# A nanobody against a Planococcus RNA polymerase sigma factor

The target was an RNA polymerase sigma factor from Planococcus, possibly a single domain of it.

Target sequence: MTTNQELRTIHMVKDKASFEAFYNKYEYFLFNIAYKLTGDKDQSEVLLTKVFKRIKEHPSDLFEASTKNPTFTLFELTVRVHKENCQSLYP

Starting nanobody, numbered sequentially along the chain: DVQLVESGGGLVHPGGSLRLSCAASGRTSSLKTMGWFRQAPGKDREFVAAIILDFDITYYADSVQGRFTISRDNDKNSVYLQMNSLKPEDTAVYYCAAGPEITFNFREGSFDYWGRGTQVTVSS

The predicted pose of the binder on its target:
Amino acid sequence: MTTNQELRTIHMVKDKASFEAFYNKYEYFLFNIAYKLTGDKDQSEVLLTKVFKRIKEHPSDLFEASTKNPTFTLFELTVRVHKENCQSLYP
Amino acid sequence: DVQLVESGGGLVHPGGSLRLSCAASGRTSSLKTMGWFRQAPGKDREFVAAIILDFDITYYADSVQGRFTISRDNDKNSVYLQMNSLKPEDTAVYYCAAGPEITFNFREGSFDYWGRGTQVTVSS
């Protein structure tokens, strides 16, 4: 349901309430993805924290690469952050 | 190693439908992404559709969006391409492809394993 417009609005508004609404809307979706990737609850929470931090700090990177469906964008970001995390474990 | 075998190709009139199947065998548990490419005579092989196996998330080329559906069976050994509202422009050899990584850049180099292809011809 969330559109690319809502993701762009979060970037432009940077309002605490808007980010909390976004977090609450997507937390379970992203946690399920993270759990399938990591296989571990604690690692999934770490990954999810990094994903939401990336969204808060760099929303324009998402909008430039995003499809029209925000769930695809969020899935792709979660996979990307996970791969980066795995690469840092094997420097 | 992984072996991919396509089936279901054939001749169909415009507006018709076909269902392609791809059976994977061998070391299939390592596969993360499967998909379909096609190649018309004199053209480059182009992406058609892909599925991220563990997540059932699907991707489509713009030219087939809304007409083609990729799916898989529960054991992840087979993927299918349901092709509806077929057009002469869909005429091509269709190749099944598979790889061990989740990717969102669906180029030939993103996939390690390929089938031999099945011919789809859409003609009056």
């Amino acid at each position: 349901m969330t559109t690319n417009q809502e993701l762009r609005t979060i970037h432009m508004v940077k309002d605490k309430a808007s980010f909390e609404a976004f977090y609450n809307k997507y937390e379970y979706f992203l946690f399920n993805i993270a759990y399938k990737l990591t296989g571990d609850k604690d690692q999934s929470e770490v990954l999810l924290t990094k994903v939401f931090k990336r969204i808060k700090e760099h929303p324009s990177d998402l909008f430039e690469a995003s499809t029209k469906n925000p769930t695809f964008t969020l899935f792709e970001l979660t996979v990307r952050v996970h791969k980066e995390n795995c690469q840092s474990l094997y420097p | 190693d992984v072996q991919l075998v396509e089936s279901g190709g054939g001749l169909v009139h415009p507006g018709g439908s076909l269902r392609l199947s791809c059976a994977a065998s061998g070391r299939t548990s390592s596969l993360k992404t499967m998909g379909w490419f096609r190649q018309a005579p004199g053209k480059d092989r182009e992406f058609v559709a892909a599925i991220i196996l563990d997540f059932d998330i699907t991707y489509y080329a713009d030219s087939v969006q809304g007409r083609f559906t990729i799916s898989r069976d529960n054991d992840k050994n087979s993927v299918y391409l349901q092709m509806n509202s077929l057009k002469p422009e869909d005429t091509a050899v269709y190749y099944c492809a598979a790889g061990p990584e989740i990717t969102f850049n669906f180029r030939e180099g993103s996939f390690d394993y390929w089938g031999r292809g099945t011919q789809v011809t859409v003609s009056s």

All structures and binding effects described here were computed by a prediction model, and none was measured at the bench.

## The CDR2 and CDR3 side chains

The first step changed the binder's F to R at position 55, Y to F at position 59 and I to R at position 102, for a predicted loss. The variant could not be placed reliably on the target. In the starting design, F55 lay against target I33, K36, L37 and F75, Y59 hydrogen-bonded to target E76, and I102 rested on target F75 and V79. The substitutions removed that hydroxyl and brought charges to largely nonpolar sites, and any of them could have been responsible.

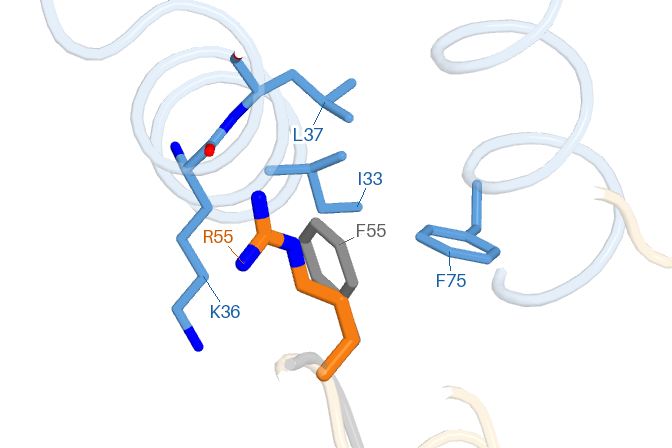
F to R at position 55, overlaid on the earlier pose, with the old side chain gray, the new one orange and target I33, K36, L37 and F75 blue. These views use one predicted model apiece and draw its polar contacts as dashes; only those that persist from model to model count as bonds in the text.

Step 2 combined F to R at position 55, I to T at position 57 and Y to K at position 59. Predicted affinity fell, and no dependable pose emerged. Binder I57 had leaned on target F72 and F75, and Y59 on F72, so all three substitutions put polar groups where CDR2 had offered hydrophobic surface.

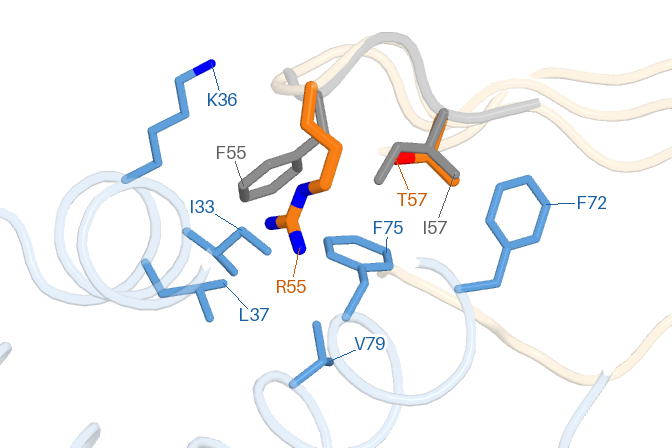
F to R at position 55 and I to T at position 57, overlaid on the earlier pose, with target I33, K36, L37, F72, F75 and V79.

Step 3, F to L at position 55 with I to F at position 102, was predicted to be damaging. Again the binding mode was uncertain. Both positions had contacted target F75 and both stayed hydrophobic, which suggests that shape mattered for at least one of them.

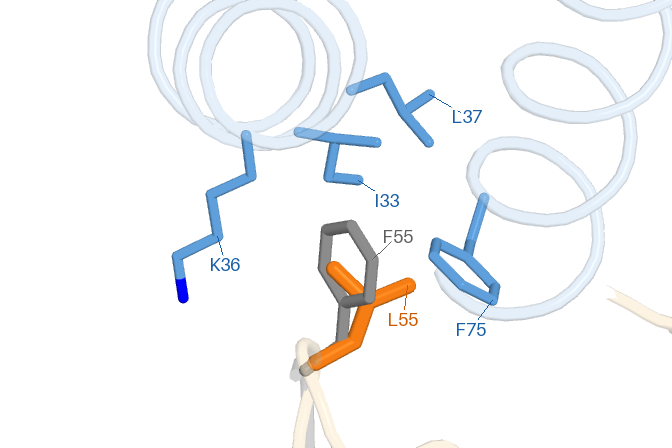
F to L at position 55, overlaid on the earlier pose, with target I33, K36, L37 and F75.

In step 4, D to T at position 54, Y to F at position 59 and F to A at position 104 gave a predicted loss. The model settled on no clear arrangement. Binder D54 had bonded to target K36 through its backbone, which threonine could also do in principle. Alanine, however, removed the ring with which F104 had covered target F75, E76 and V79, a plausible but unisolated cause.

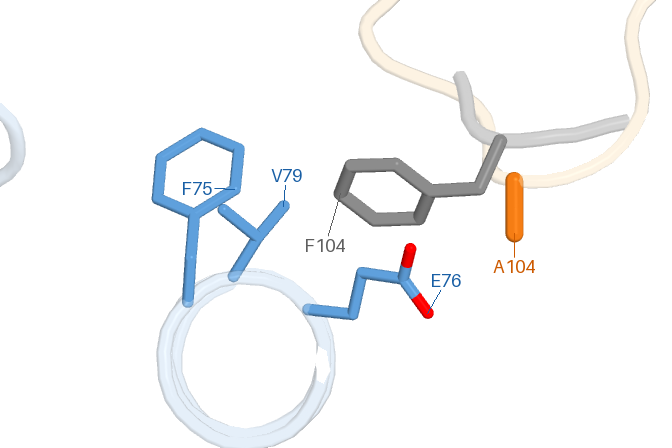
F to A at position 104, overlaid on the earlier pose, with target F75, E76 and V79.

## Position 104 and its neighbors around target F75

Step 5 made a single substitution, F to N at position 104, and predicted affinity fell. The complex was no longer well defined. Asparagine is small and polar, probably a poor cover for the helical surface formed by target F75 and V79.

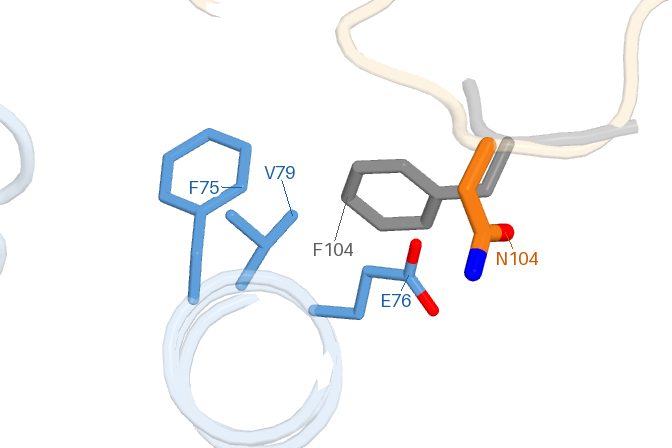
F to N at position 104, overlaid on the earlier pose, with target F75, E76 and V79.

F to L at position 104, in step 6, was also predicted to be damaging. Leucine kept the hydrophobic character but yielded no trustworthy pose. In this background, the broad face of the ring apparently supplied something that a shorter, branched side chain did not.

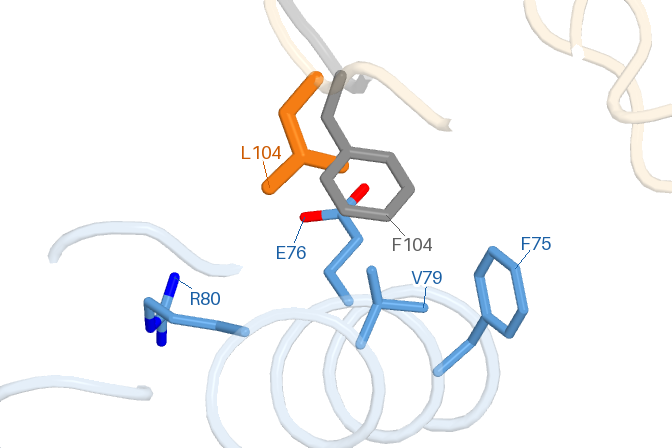
F to L at position 104, overlaid on the earlier pose, with target F75, E76, V79 and R80.

Step 7 brought I to Y at position 57, I to L at position 102 and F to I at position 104, and the result was a predicted loss. With the placement unresolved, no new contacts could be read. All three original residues had touched target F75, so added bulk at 57, altered branching at 102 or the missing ring at 104 could each have spoiled the fit.

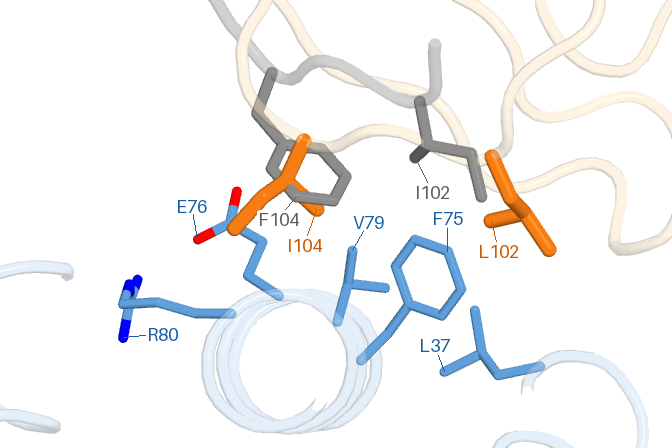
I to L at position 102 and F to I at position 104, with target L37, F75, E76, V79 and R80.

Step 8 paired I to V at position 57 with T to V at position 103, for a predicted gain. The nanobody shifted on the target. Its V57 kept the contacts with target F72 and F75 and added F29, while V103 grazed F72, where threonine had made no lasting contact. Binder I52 now reached F72, Y59 met target N69, and the backbone of Y60 hydrogen-bonded to N69. In exchange, Y59 lost its bond to target E76, and I102 lost target V79 and its backbone bond to K83.

The smaller valine may have let CDR2 settle among the target's aromatic rings, although the two substitutions were not tested apart. Both were carried into the new baseline.

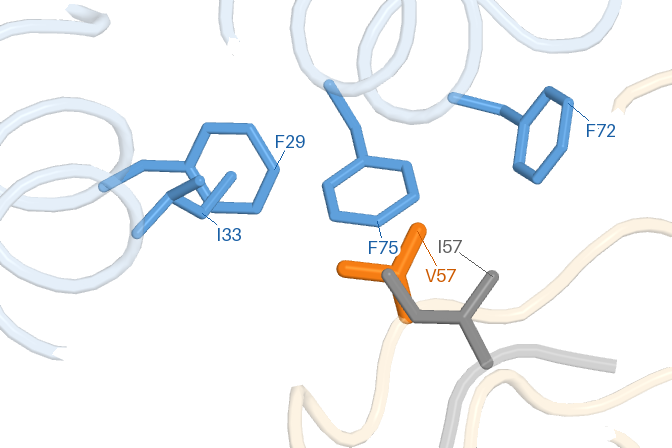
I to V at position 57, with target F29, I33, F72 and F75.

## The binder's aromatic residues

Step 9 changed Y to F at position 59, I to Q at position 102 and F to Y at position 106. The predicted loss was large, and the model found no convincing complex. In the baseline, Y59 lay on target N69 and F72, I102 on F75, and F106 on F72. Polar groups arriving beside these rings may have been costly, as may the loss of the hydroxyl at 59.

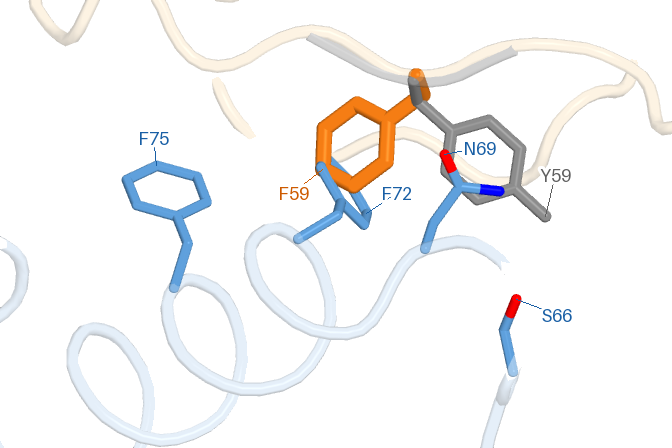
Y to F at position 59, overlaid on the earlier pose, with target S66, N69, F72 and F75.

With F to M at position 55 alone, in step 10, predicted affinity fell sharply. No reliable pose remained. Methionine is hydrophobic but flexible, and presumably could not reproduce the fit of a rigid, flat ring against target I33, K36, L37 and F75.

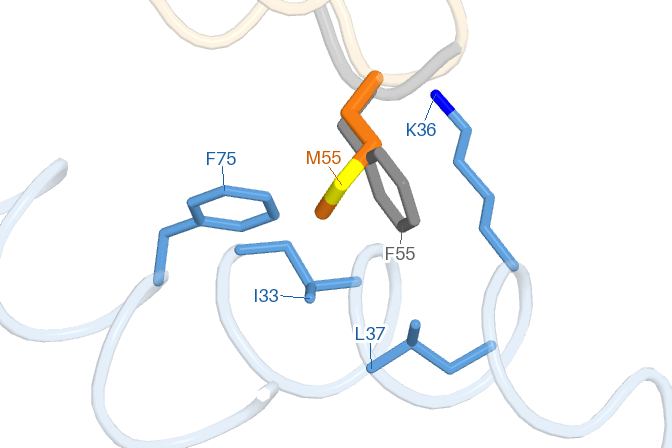
F to M at position 55, overlaid on the earlier pose, with target I33, K36, L37 and F75.

Step 11, F to W at position 55 with F to Y at position 104, was predicted to be very damaging. Both positions stayed aromatic, yet the docking became uncertain. Binder F104 by now spanned target F72, F75, E76 and V79, and this pair could not show whether that surface would accept a tyrosine.

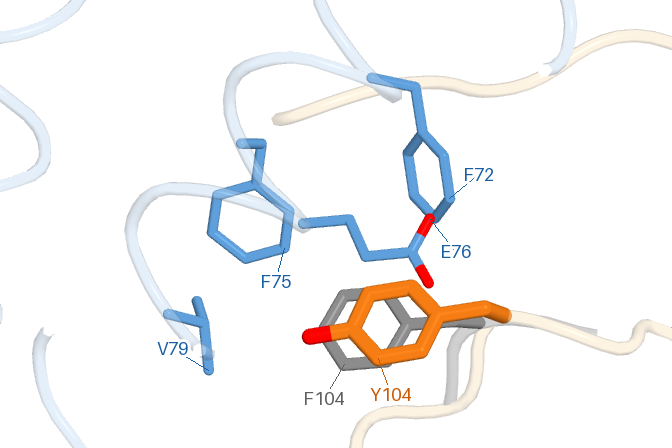
F to Y at position 104, overlaid on the earlier pose, with target F72, F75, E76 and V79.

Step 12 took F to W at position 55 by itself and gave a large predicted loss. The pose was again indeterminate, so tryptophan alone was enough to account for the previous outcome. Taken with methionine, this suggested that the site by target I33 and L37 selects for the size and shape of phenylalanine.

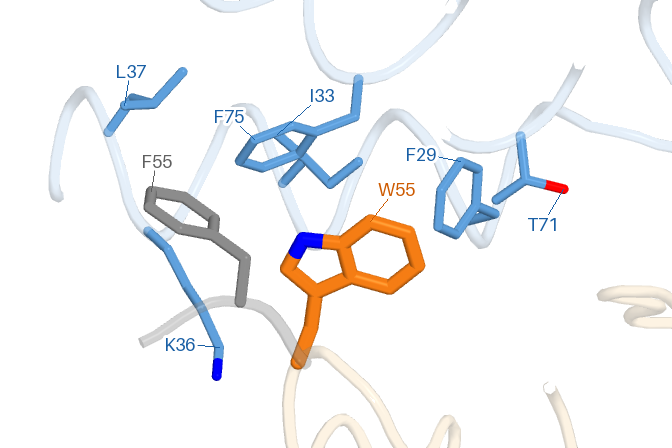
F to W at position 55, with target F29, I33, K36, L37, T71 and F75.

## The target's F72 to V79 helix face and the loop margins

In step 13, D to G at position 56, F to L at position 104 and N to E at position 105 were predicted to be tolerated, with essentially no change. Binder L104 held target F75 and E76 but let go of F72 and V79, and I52 also left F72. Position 56 lost a faint touch on target K36, position 105 stayed out of contact, and binder Q65 gained a hydrogen bond to the backbone of target K68.

Leucine cost less here than in step 6, perhaps because the shifted pose or the accompanying substitutions compensated. The baseline was unchanged.

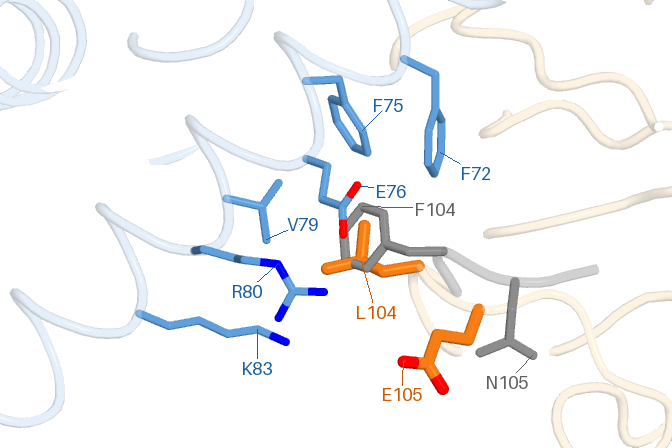
F to L at position 104 and N to E at position 105, with target F72, F75, E76, V79, R80 and K83.

F to W at position 104, in step 14, was predicted to be advantageous. Tryptophan touched the same target residues as phenylalanine, F72, F75, E76 and V79, so no new partner explained the gain. Its larger ring system probably covered that face of the helix more fully. W104 joined the baseline.

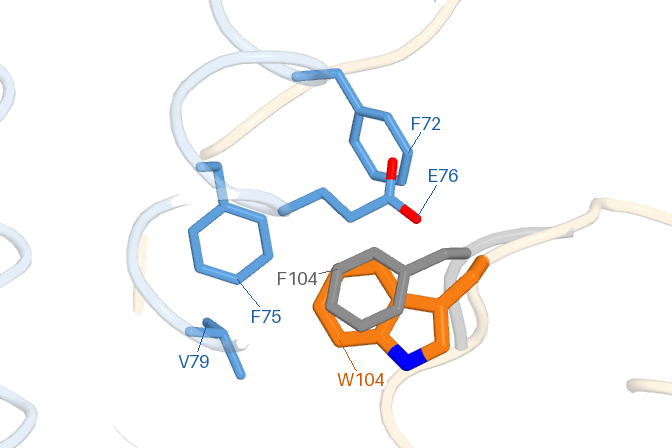
F to W at position 104, with target F72, F75, E76 and V79.

Step 15 substituted W to L at position 104, and predicted affinity fell. Leucine retained target F72, F75 and E76 but did not reach V79. Binder I52 lost F72, while Q65 came against target K68. The result supported the inference that broad coverage is useful at 104.

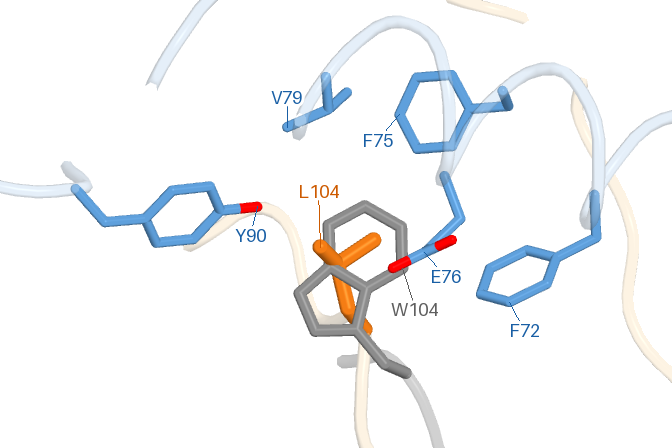
W to L at position 104, with target F72, F75, E76, V79 and Y90.

Step 16 combined D to G at position 56, G to D at position 109 and S to D at position 110, for a large predicted loss. The contacts did not explain it. Only the marginal touch of binder D56 on target K36 disappeared, and positions 109 and 110 had no stable contact before or after. Adjacent aspartates might have disturbed the conformation of CDR3.

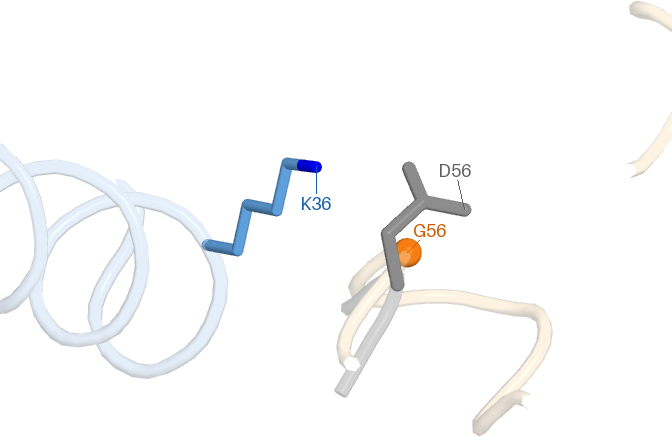
D to G at position 56, with target K36.

In step 17, D to G at position 56, N to K at position 105 and G to D at position 109 produced a predicted gain. None of the new residues made lasting contact with the target. The one addition, binder R72 coming close to target K36, brought like charges together and could hardly explain an improvement.

This variant differed from that of step 16 only in having K105 and keeping S110, so one or both of those differences mattered, possibly through loop shape or charge. All three substitutions entered the baseline.

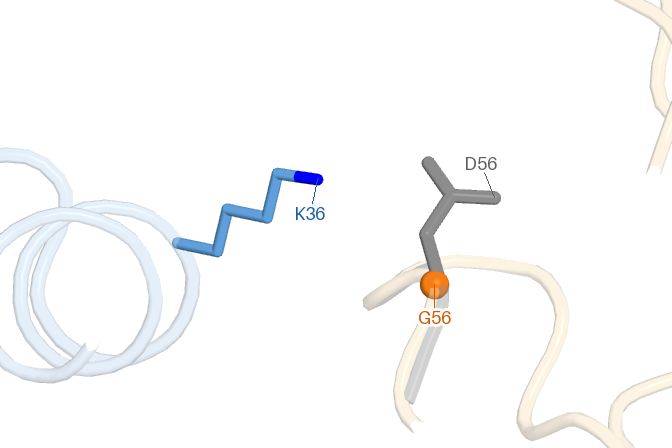
D to G at position 56, with target K36.

## The target's K68 and N69 loop and the patch around K36

Step 18 changed Y to N at position 59, and predicted affinity dropped steeply. Tyrosine had rested on target N69 and F72. Asparagine touched K68 and F72 and hydrogen-bonded to both the side chain and backbone of N69, but binder Y60 lost its backbone bond to N69 and Q65 lost its bond to the K68 backbone. The new bonds apparently did not repay the loss of the ring and of those neighboring interactions.

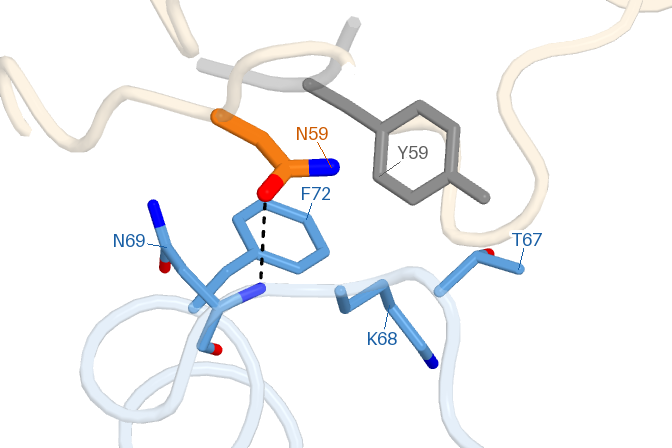
Y to N at position 59, with target T67, K68, N69 and F72.

Step 19, F to Y at position 55 with F to L at position 106, was predicted to be severely damaging. The variant had no credible placement. A hydroxyl may have fitted poorly near target I33 and L37, in keeping with the other results at 55, but the ring that F106 had laid on target F72 was removed at the same time.

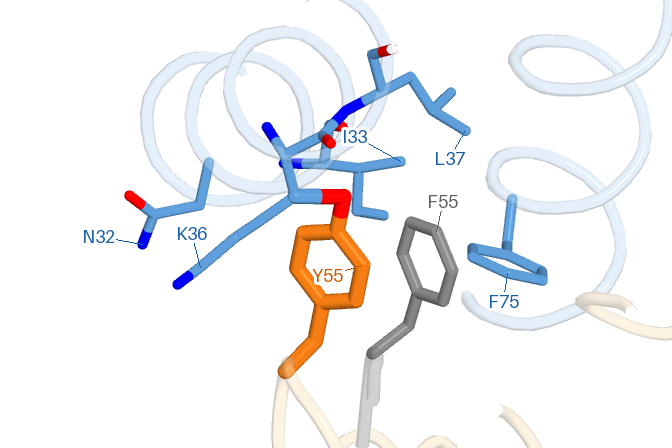
F to Y at position 55, with target N32, I33, K36, L37 and F75.

## What this target asks of a binder

The best design was the baseline from step 17, carrying G56, V57, V103, W104, K105 and D109. It represented a large predicted gain over the start, although its modelled interface was only moderately confident.

Final sequence: DVQLVESGGGLVHPGGSLRLSCAASGRTSSLKTMGWFRQAPGKDREFVAAIILDFGVTYYADSVQGRFTISRDNDKNSVYLQMNSLKPEDTAVYYCAAGPEIVWKFREDSFDYWGRGTQVTVSS

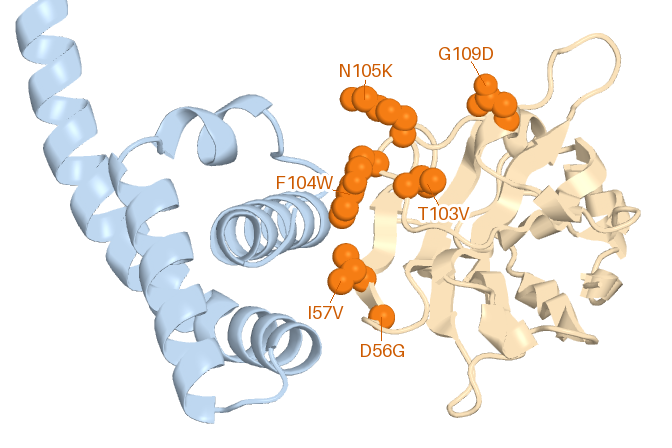
The whole final complex, with the target pale blue, the binder pale orange and side chains that differ from the start as orange spheres.

The predictions favor hydrophobic coverage of target F72 and F75, shared between CDR2 and CDR3. At binder position 55 they favor phenylalanine against target I33, K36, L37 and F75, since every variant replacing it lost predicted affinity. At 104 they favor a broad aromatic, best of all tryptophan, stretching from target F72 to V79. Valine at 57, introduced together with V103, suited the space by target F29, F72 and F75. Binder I52, I102 and F106 completed the nonpolar surface, though none was tested alone.

At the edge, the predictions favor tyrosine at 59, alongside the hydrogen bonds from binder Y60 and Q65 to the target's K68 and N69 loop, and they retain the backbone bond from binder D54 to target K36. They argue against reshaping position 55, putting small or polar residues on the aromatic patch, trading the ring at 59 for extra hydrogen bonds, and pairing aspartates at 109 and 110.